The target is a gamma-butyrobetaine dioxygenase from Planctomycetaceae, possibly a single domain of it. The site centers on a strand near its N-terminus, together with neighboring strands and loops, and the binder is a nanobody.

Target sequence: MSVLPPESIKAQISTQVLEMTWQEQEKPFAIPFRVLRGLCPCAVCVNEMTGVRTYFVDDAPEDIQPEKMELIGNYAVKILWSDGHTTGLYTWEYLKKIQRESQSESQITDAL

Starting nanobody: EVQLVESGGGLVQPGGSLRLSCAASGFRFRHHGMSWVRQAPGKGLEWVAVIKDDGSDKDYVDSVKGRFTISRDNAKKSLYLQMNSLRAEDTAVYYCARVFIYTNGGPWIIDVRGQGTLVTVSS

This is the structural model for those sequences.
Amino acid sequence: MSVLPPESIKAQISTQVLEMTWQEQEKPFAIPFRVLRGLCPCAVCVNEMTGVRTYFVDDAPEDIQPEKMELIGNYAVKILWSDGHTTGLYTWEYLKKIQRESQSESQITDAL
Amino acid sequence: EVQLVESGGGLVQPGGSLRLSCAASGFRFRHHGMSWVRQAPGKGLEWVAVIKDDGSDKDYVDSVKGRFTISRDNAKKSLYLQMNSLRAEDTAVYYCARVFIYTNGGPWIIDVRGQGTLVTVSS
Repeated sequence: MSVLPPESIKAQISTQVLEMTWQEQEKPFAIPFRVLRGLCPCAVCVNEMTGVRTYFVDDAPEDIQPEKMELIGNYAVKILWSDGHTTGLYTWEYLKKIQRESQSESQITDAL
Repeated sequence: EVQLVESGGGLVQPGGSLRLSCAASGFRFRHHGMSWVRQAPGKGLEWVAVIKDDGSDKDYVDSVKGRFTISRDNAKKSLYLQMNSLRAEDTAVYYCARVFIYTNGGPWIIDVRGQGTLVTVSS
């Protein structure tokens, strides 16, 4: 099922988070810049053939932040990061997946 | 149906003042930054001013600093631009715009624009 775009996005430089307000939701969801950079889905960060991640949150600078953002059609945002990484294309579906996994992991991780 | 309806434009002499208004409907106004952008005759679109969703952050293009004030009233779903000390180069169609991506200090990405209101500054 396709994911609708968020209603709005805020890049909160002082708190180092990307804040997304999703349609029909009152509370925004915030992702730290460092987490978002470490979860970059591009072919440099994730091997396309195996699906194995090769760049991780711990590899990202602690002060990483977006320098530029571009809307790609109506389905994604491209983020150019302060470490020079320019291949980060984040679909709305992927951002929603990160949110779901973050919320599920806080409750399910102990069961594993 | 997102709508942004500007009003308050008109003919004014140099040094005069105008107050532009924008009535917003069809979306949750309190969740969006807002902006004024303008287009002078024969020119491209120029960003003028921006205001954060809660009013806590504002910015202006250098050419209007000290003369223009952006404000909003979230209860009335309204955006305003107070324009003082108007100059001939301020002549333009002024558009109310909704911000999709808001970054303090910039950049700001807009996704919806109104129909505009004409401001003419001429003797």

Every structure and outcome here is computed, and none is measured. Numbering is sequential along each chain and follows no antibody scheme.

At the start, the nanobody's CDR3 pairs backbone to backbone with target I9 and A11, CDR1 lies by target E7 and E26, and CDR2 faces target K10 and Q12. Each step mutates the template, meaning the best design so far.

What happens with H31Y/I109Y, which puts tyrosines into CDR1 and CDR3? Predicted affinity decreases. Binder H31 hydrogen-bonds to target E7 and rests against T21, while binder I109 touches target L71. The variant cannot be placed reliably, so the effects of the two mutations stay entangled.

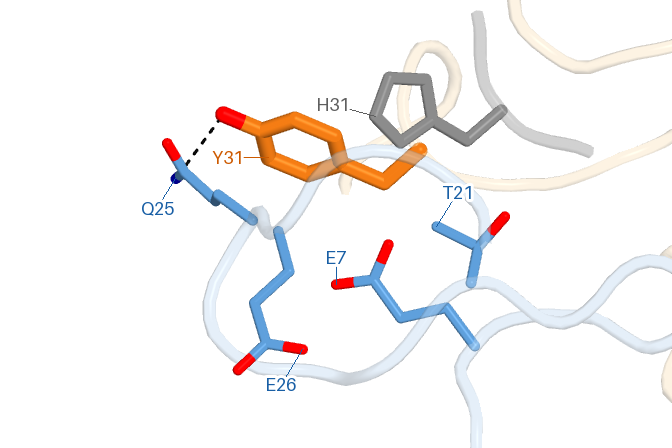
H31Y near target E7 and T21, with the old side chain gray, the new one orange and target residues blue. In every panel, a dashed line is a polar contact in that particular model; the text counts only contacts that most of the models share.

What does the added hydroxyl of F100Y do? The modelled interaction gets weaker. Binder F100 nestles among target P6, E7, S8, I9, L71 and W92. Tyrosine's placement is uncertain, but this partly hydrophobic pocket may offer its hydroxyl neither room nor a partner.

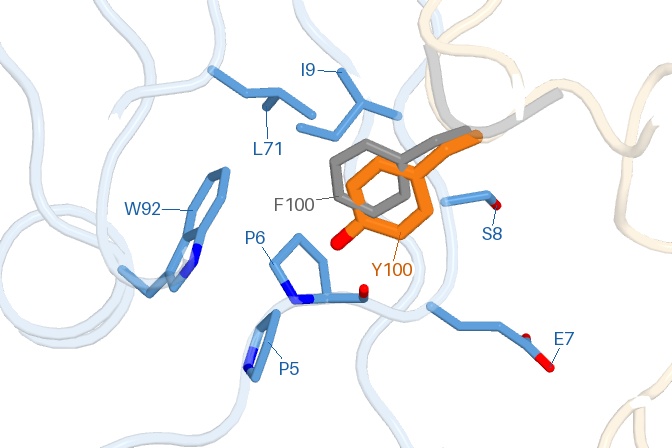
F100Y, laid onto the template's pose, among target P6, L71 and W92.

How does trimming a CDR1 side chain with H32A turn out? It comes out behind in the prediction. The histidine lies against target E7, and although the variant has no dependable pose, a methyl group probably cannot reach as far.

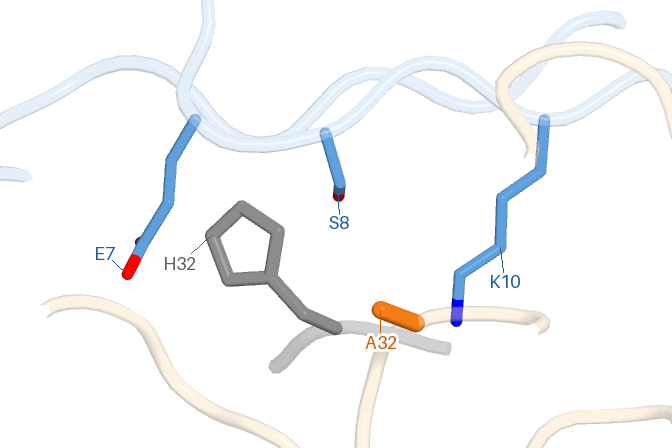
H32A beside target E7, S8 and K10.

And I109Y on its own? It is predicted to diminish binding. Isoleucine meets target L71, while the tyrosine variant finds no clear seat, perhaps because of the ring's bulk. This could account for the first step's result, leaving the effect of H31Y unknown.

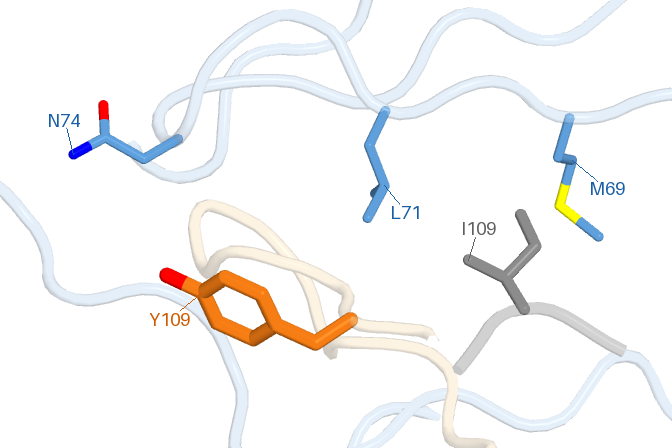
I109Y, overlaid on the template's pose, near target M69, L71 and N74.

What about two leucines in CDR3, I101L/T103L? This variant is expected to be a weaker binder. Binder I101 contacts target I9 and M69, and binder T103 contacts target A11 and I13. With no trustworthy new pose, neither leucine can be singled out.

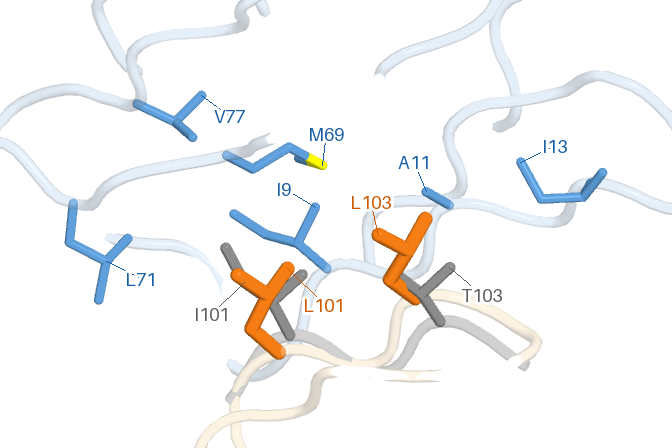
I101L/T103L with target I9, A11, I13 and M69.

Where does T103I/N104Q lead? Predicted affinity increases greatly, and this becomes the template. Binder I103 keeps target A11 and trades I13 for K68 and M69. Where N104 only grazed target A11, Q104 pairs with its backbone, lies against I13 and hydrogen-bonds to the backbone of I13 and S14. Binder P107 also reaches target K68, while binder I109 leaves target L71. Better hydrophobic packing and longer strand pairing may both contribute, but this step cannot separate them.

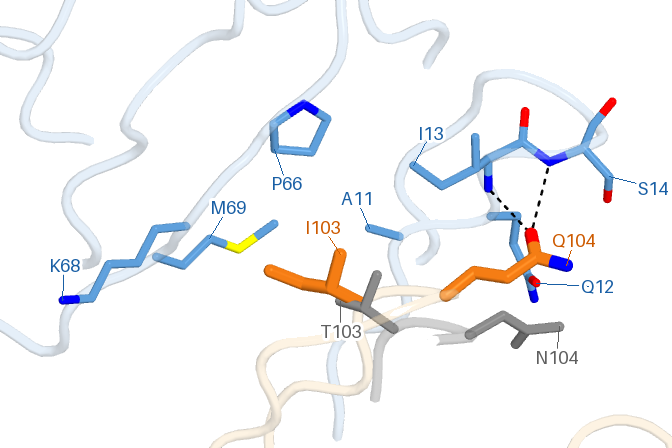
T103I/N104Q with target A11, I13, S14, K68 and M69.

Does moving a branch point matter, as in I101L? The modelled interaction gets weaker. Leucine still touches target I9 and M69, and binder I109 regains target L71. However, binder I103 loses target K68, and Q104 loses its hydrogen bonds to target A11 and I13. The altered shape seems to disturb the loop farther along.

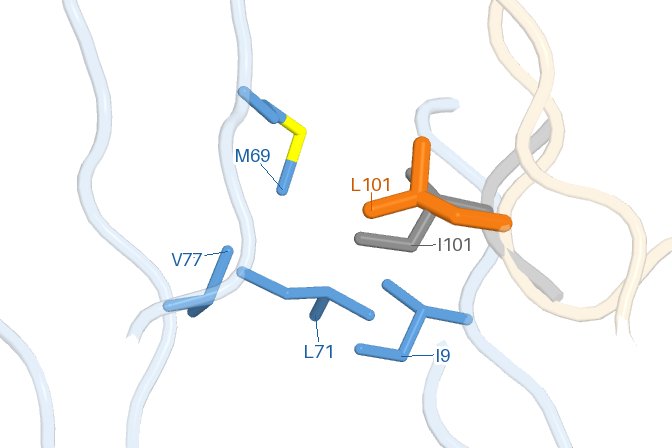
I101L against target I9, M69, L71 and V77.

How does F100L/Q104E fare? It comes out behind in the prediction. Binder L100 keeps the backbone bond to target I9 and the contact with L71, but gives up P6, E7, S8 and W92. Binder E104 adds contacts with target Q12 and S14, while binder D53 comes near the like charge of target E19. The emptier pocket is a plausible cause, though it is not isolated here.

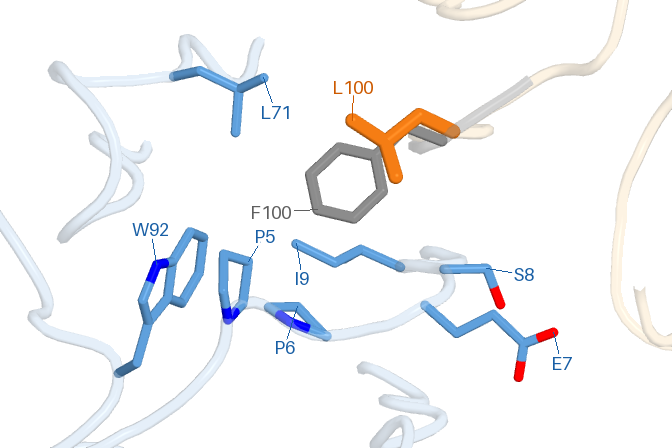
F100L among target P6, E7, S8, L71 and W92.

What follows from a proline in CDR3, I101P? Predicted affinity decreases sharply, and no reliable pose emerges. Proline lacks a backbone NH and restricts the chain's angles, so it may distort the paired strand as well as sacrifice isoleucine's fit against target I9 and M69.

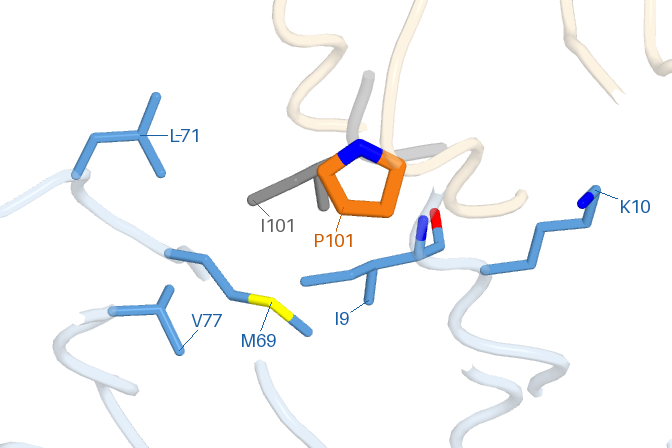
I101P, laid onto the template's pose, near target I9 and M69.

What if two large aromatics enter together, R28Y/F100W? The result is expected to be a much weaker binder. Binder R28 forms salt bridges with target E7 and E26, which tyrosine cannot replace, and tryptophan may crowd the pocket by target L71 and W92. The variant's structure is too uncertain to confirm either idea.

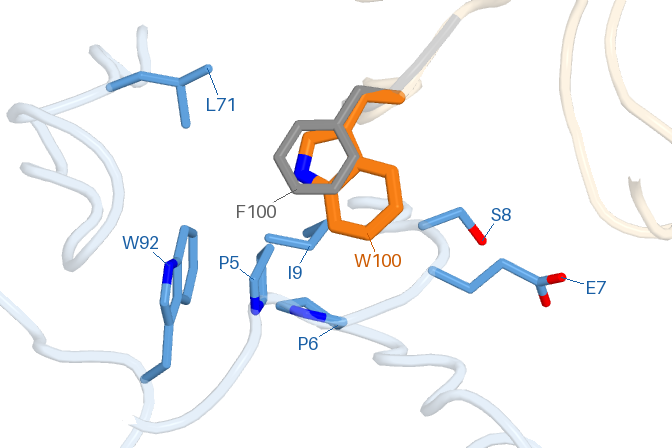
F100W, overlaid on the template's pose, with target P6, L71 and W92.

How does Y102V, a swap to a small, strand-favoring residue, play out? It is predicted to diminish binding greatly. Valine keeps the backbone bonds to target I9 and A11 and still touches K10. Yet binder H31 loses its hydrogen bond to target K10, D53 stops packing against that lysine, and binder K52 lets go of target Q12. The tyrosine ring may therefore help position the neighboring loops.

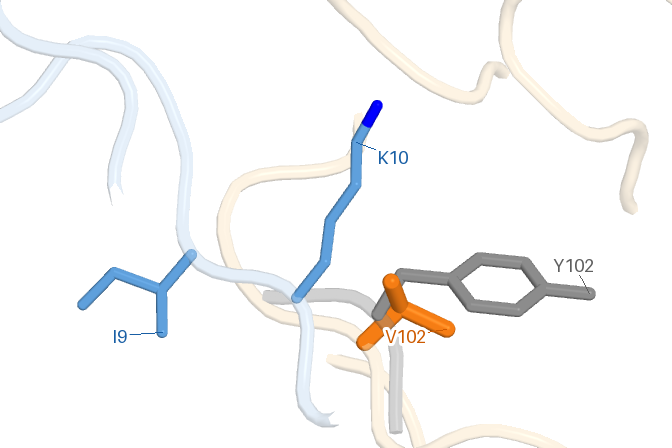
Y102V beside target I9 and K10.

What comes of R28I in CDR1? Predicted affinity decreases. Arginine bridges to target E7 and E26 and hydrogen-bonds to the backbone of Q25, whereas isoleucine makes no lasting contact. Binder R30 also loses its salt bridge to target E26, suggesting that this acidic patch favors long, positive side chains.

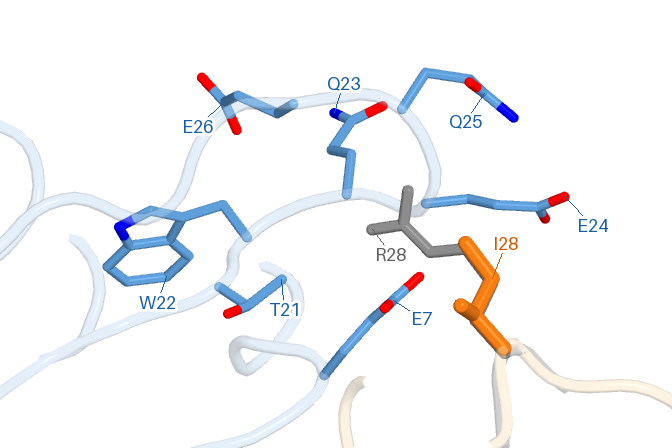
R28I near target E7, Q25 and E26.

Turning to CDR2, what does D53W do? The modelled interaction weakens. Tryptophan lies against target K10 and Q12, but the salt bridge to K10 disappears, as does binder K52's hydrogen bond to Q12. The added surface apparently does not repay those polar losses.

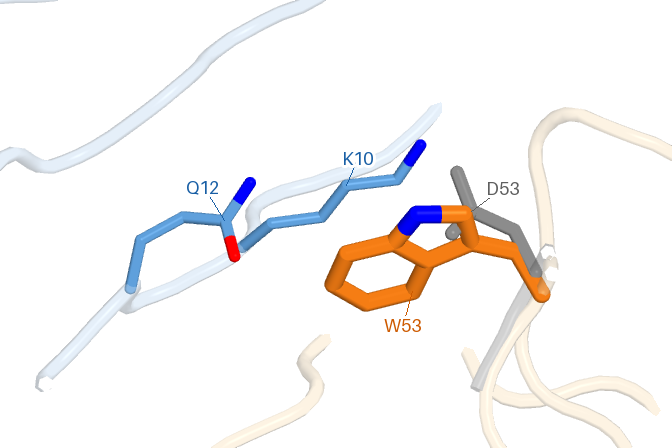
D53W with target K10 and Q12.

What if the aromatic ring shifts by one position, through F100M/I101F? This comes out far behind in the prediction, without a credible pose. Methionine may fill the pocket by target W92 poorly, and phenylalanine may be too large beside target I9 and M69. Either or both could be responsible.

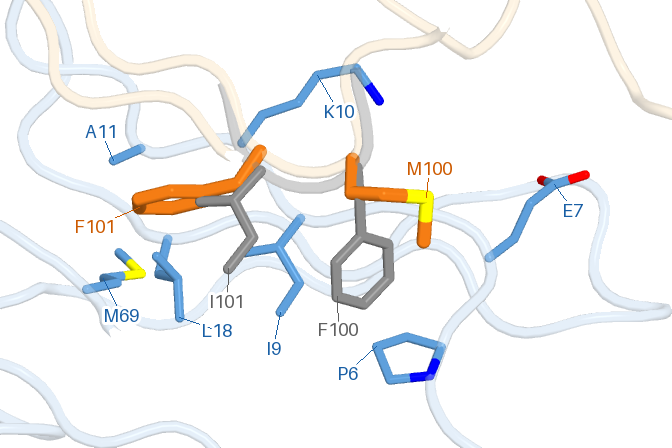
F100M/I101F, laid onto the template's pose, near target P6, E7, I9 and M69.

How does Q104E do by itself? It is predicted to boost binding, and it joins the template. Glutamate preserves glutamine's contacts with target A11, I13 and S14, adding packing against Q12 and a further hydrogen bond to S14, whose hydroxyl suits a carboxylate. This points to F100L as the liability in the earlier pair.

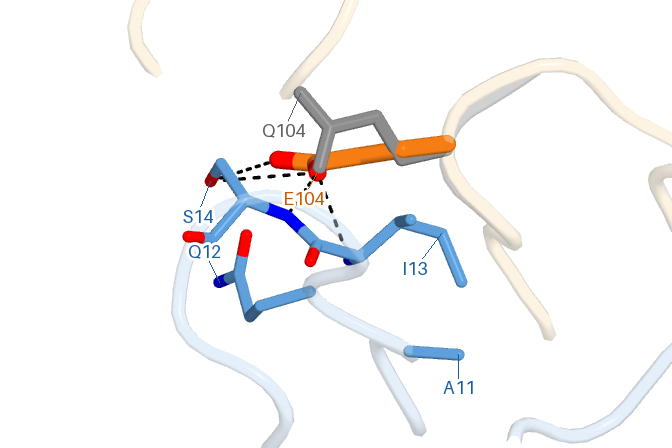
Q104E along target A11, Q12, I13 and S14.

What is the effect of I101W? The modelled interaction gets much weaker. Isoleucine's contacts with target I9 and M69 give way to an unresolved arrangement. Tryptophan is probably too bulky, and since leucine and proline also fall behind, shape seems to matter as well as size.

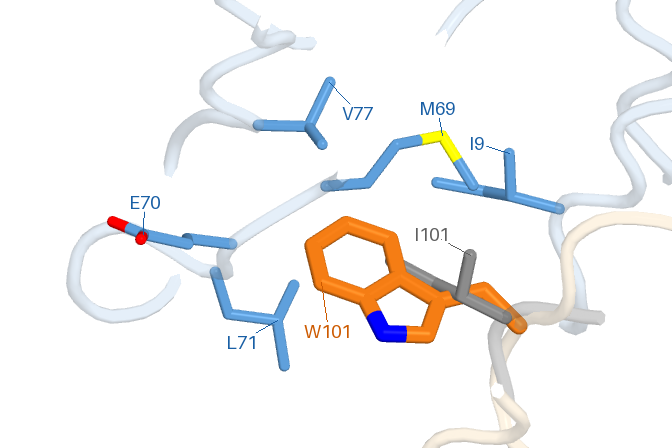
I101W near target I9, M69, L71 and V77.

And a positive charge in CDR3, F100R? Predicted affinity decreases. Arginine keeps the backbone pairing with target I9 and hydrogen-bonds to the backbone of P6 and E7, but the ring's packing, including against L71 and W92, is gone. Polar bonds appear to be a poor substitute for filling this pocket.

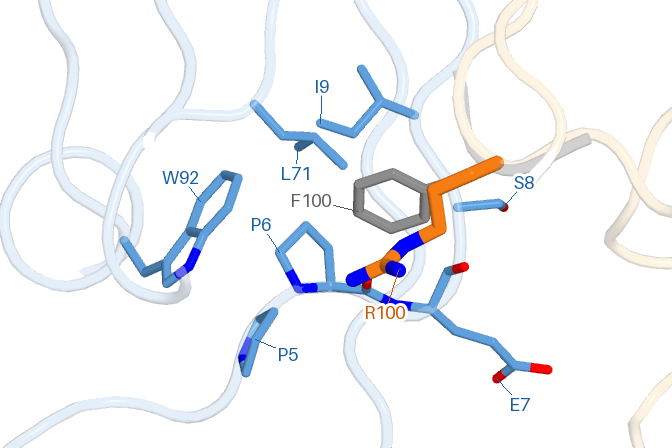
F100R among target P6, E7, I9, L71 and W92.

What does a hydrophobic residue bring in E104L? The variant is expected to be a far weaker binder. Its position is unclear, but leucine's side chain cannot hydrogen-bond as glutamate's can near target I13 and S14, which may unfasten this end of the pairing.

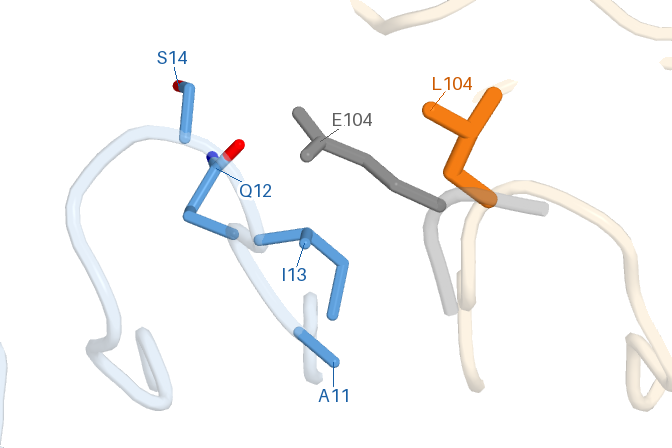
E104L beside target A11, Q12, I13 and S14.

What happens when K52D reverses a charge in CDR2? Predicted affinity increases, and the mutation is kept. Lysine's hydrogen bond to target Q12 is exchanged for packing and a salt bridge with target K10. Binder D53 retains its own bridge to K10, though its packing there and binder H31's bond to K10 are lost. Binder H32 and Y102 gain contacts with target S8 and K10, respectively. An acid likely suits the surroundings of this lysine better than another positive charge.

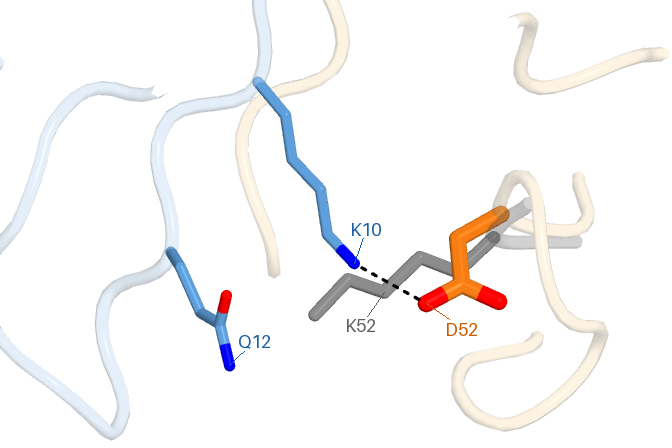
K52D with target K10 and Q12.

The best design carries K52D/T103I/N104E relative to the start. It comes out far ahead of that design in the prediction, with a confidently modelled interface.

Final nanobody: EVQLVESGGGLVQPGGSLRLSCAASGFRFRHHGMSWVRQAPGKGLEWVAVIDDDGSDKDYVDSVKGRFTISRDNAKKSLYLQMNSLRAEDTAVYYCARVFIYIEGGPWIIDVRGQGTLVTVSS

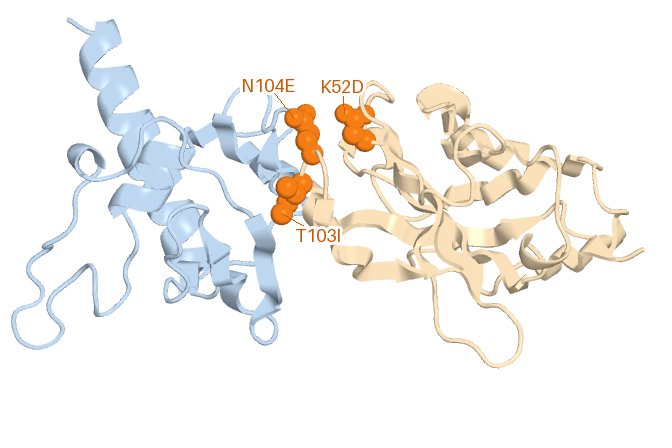
The final complex, with the target pale blue, the binder pale orange and side chains that differ from the start as orange spheres.

So what does this target want? The predictions favor a CDR3 that pairs with the backbone of target I9 and A11 and carries closely fitting side chains. On the binder, that means phenylalanine at 100 for the pocket by target L71 and W92, isoleucine at 101 against target I9 and M69, and tyrosine at 102. Position 104 does best with a long hydrogen-bonding residue, glutamate ahead of glutamine. Isoleucine at 103 belongs to the favored combination, although its separate contribution is untested.

Around that core, the predictions favor complementary charges, with binder R28 and R30 facing the acidic patch of target E7 and E26, and binder D52 and D53 facing target K10. They also prefer histidine to alanine at 32 and isoleucine to tyrosine at 109. They disfavor reshaping positions 100 and 101, shrinking 102 to valine, and trading the charged side chains at 28, 53 or 104 for hydrophobic ones.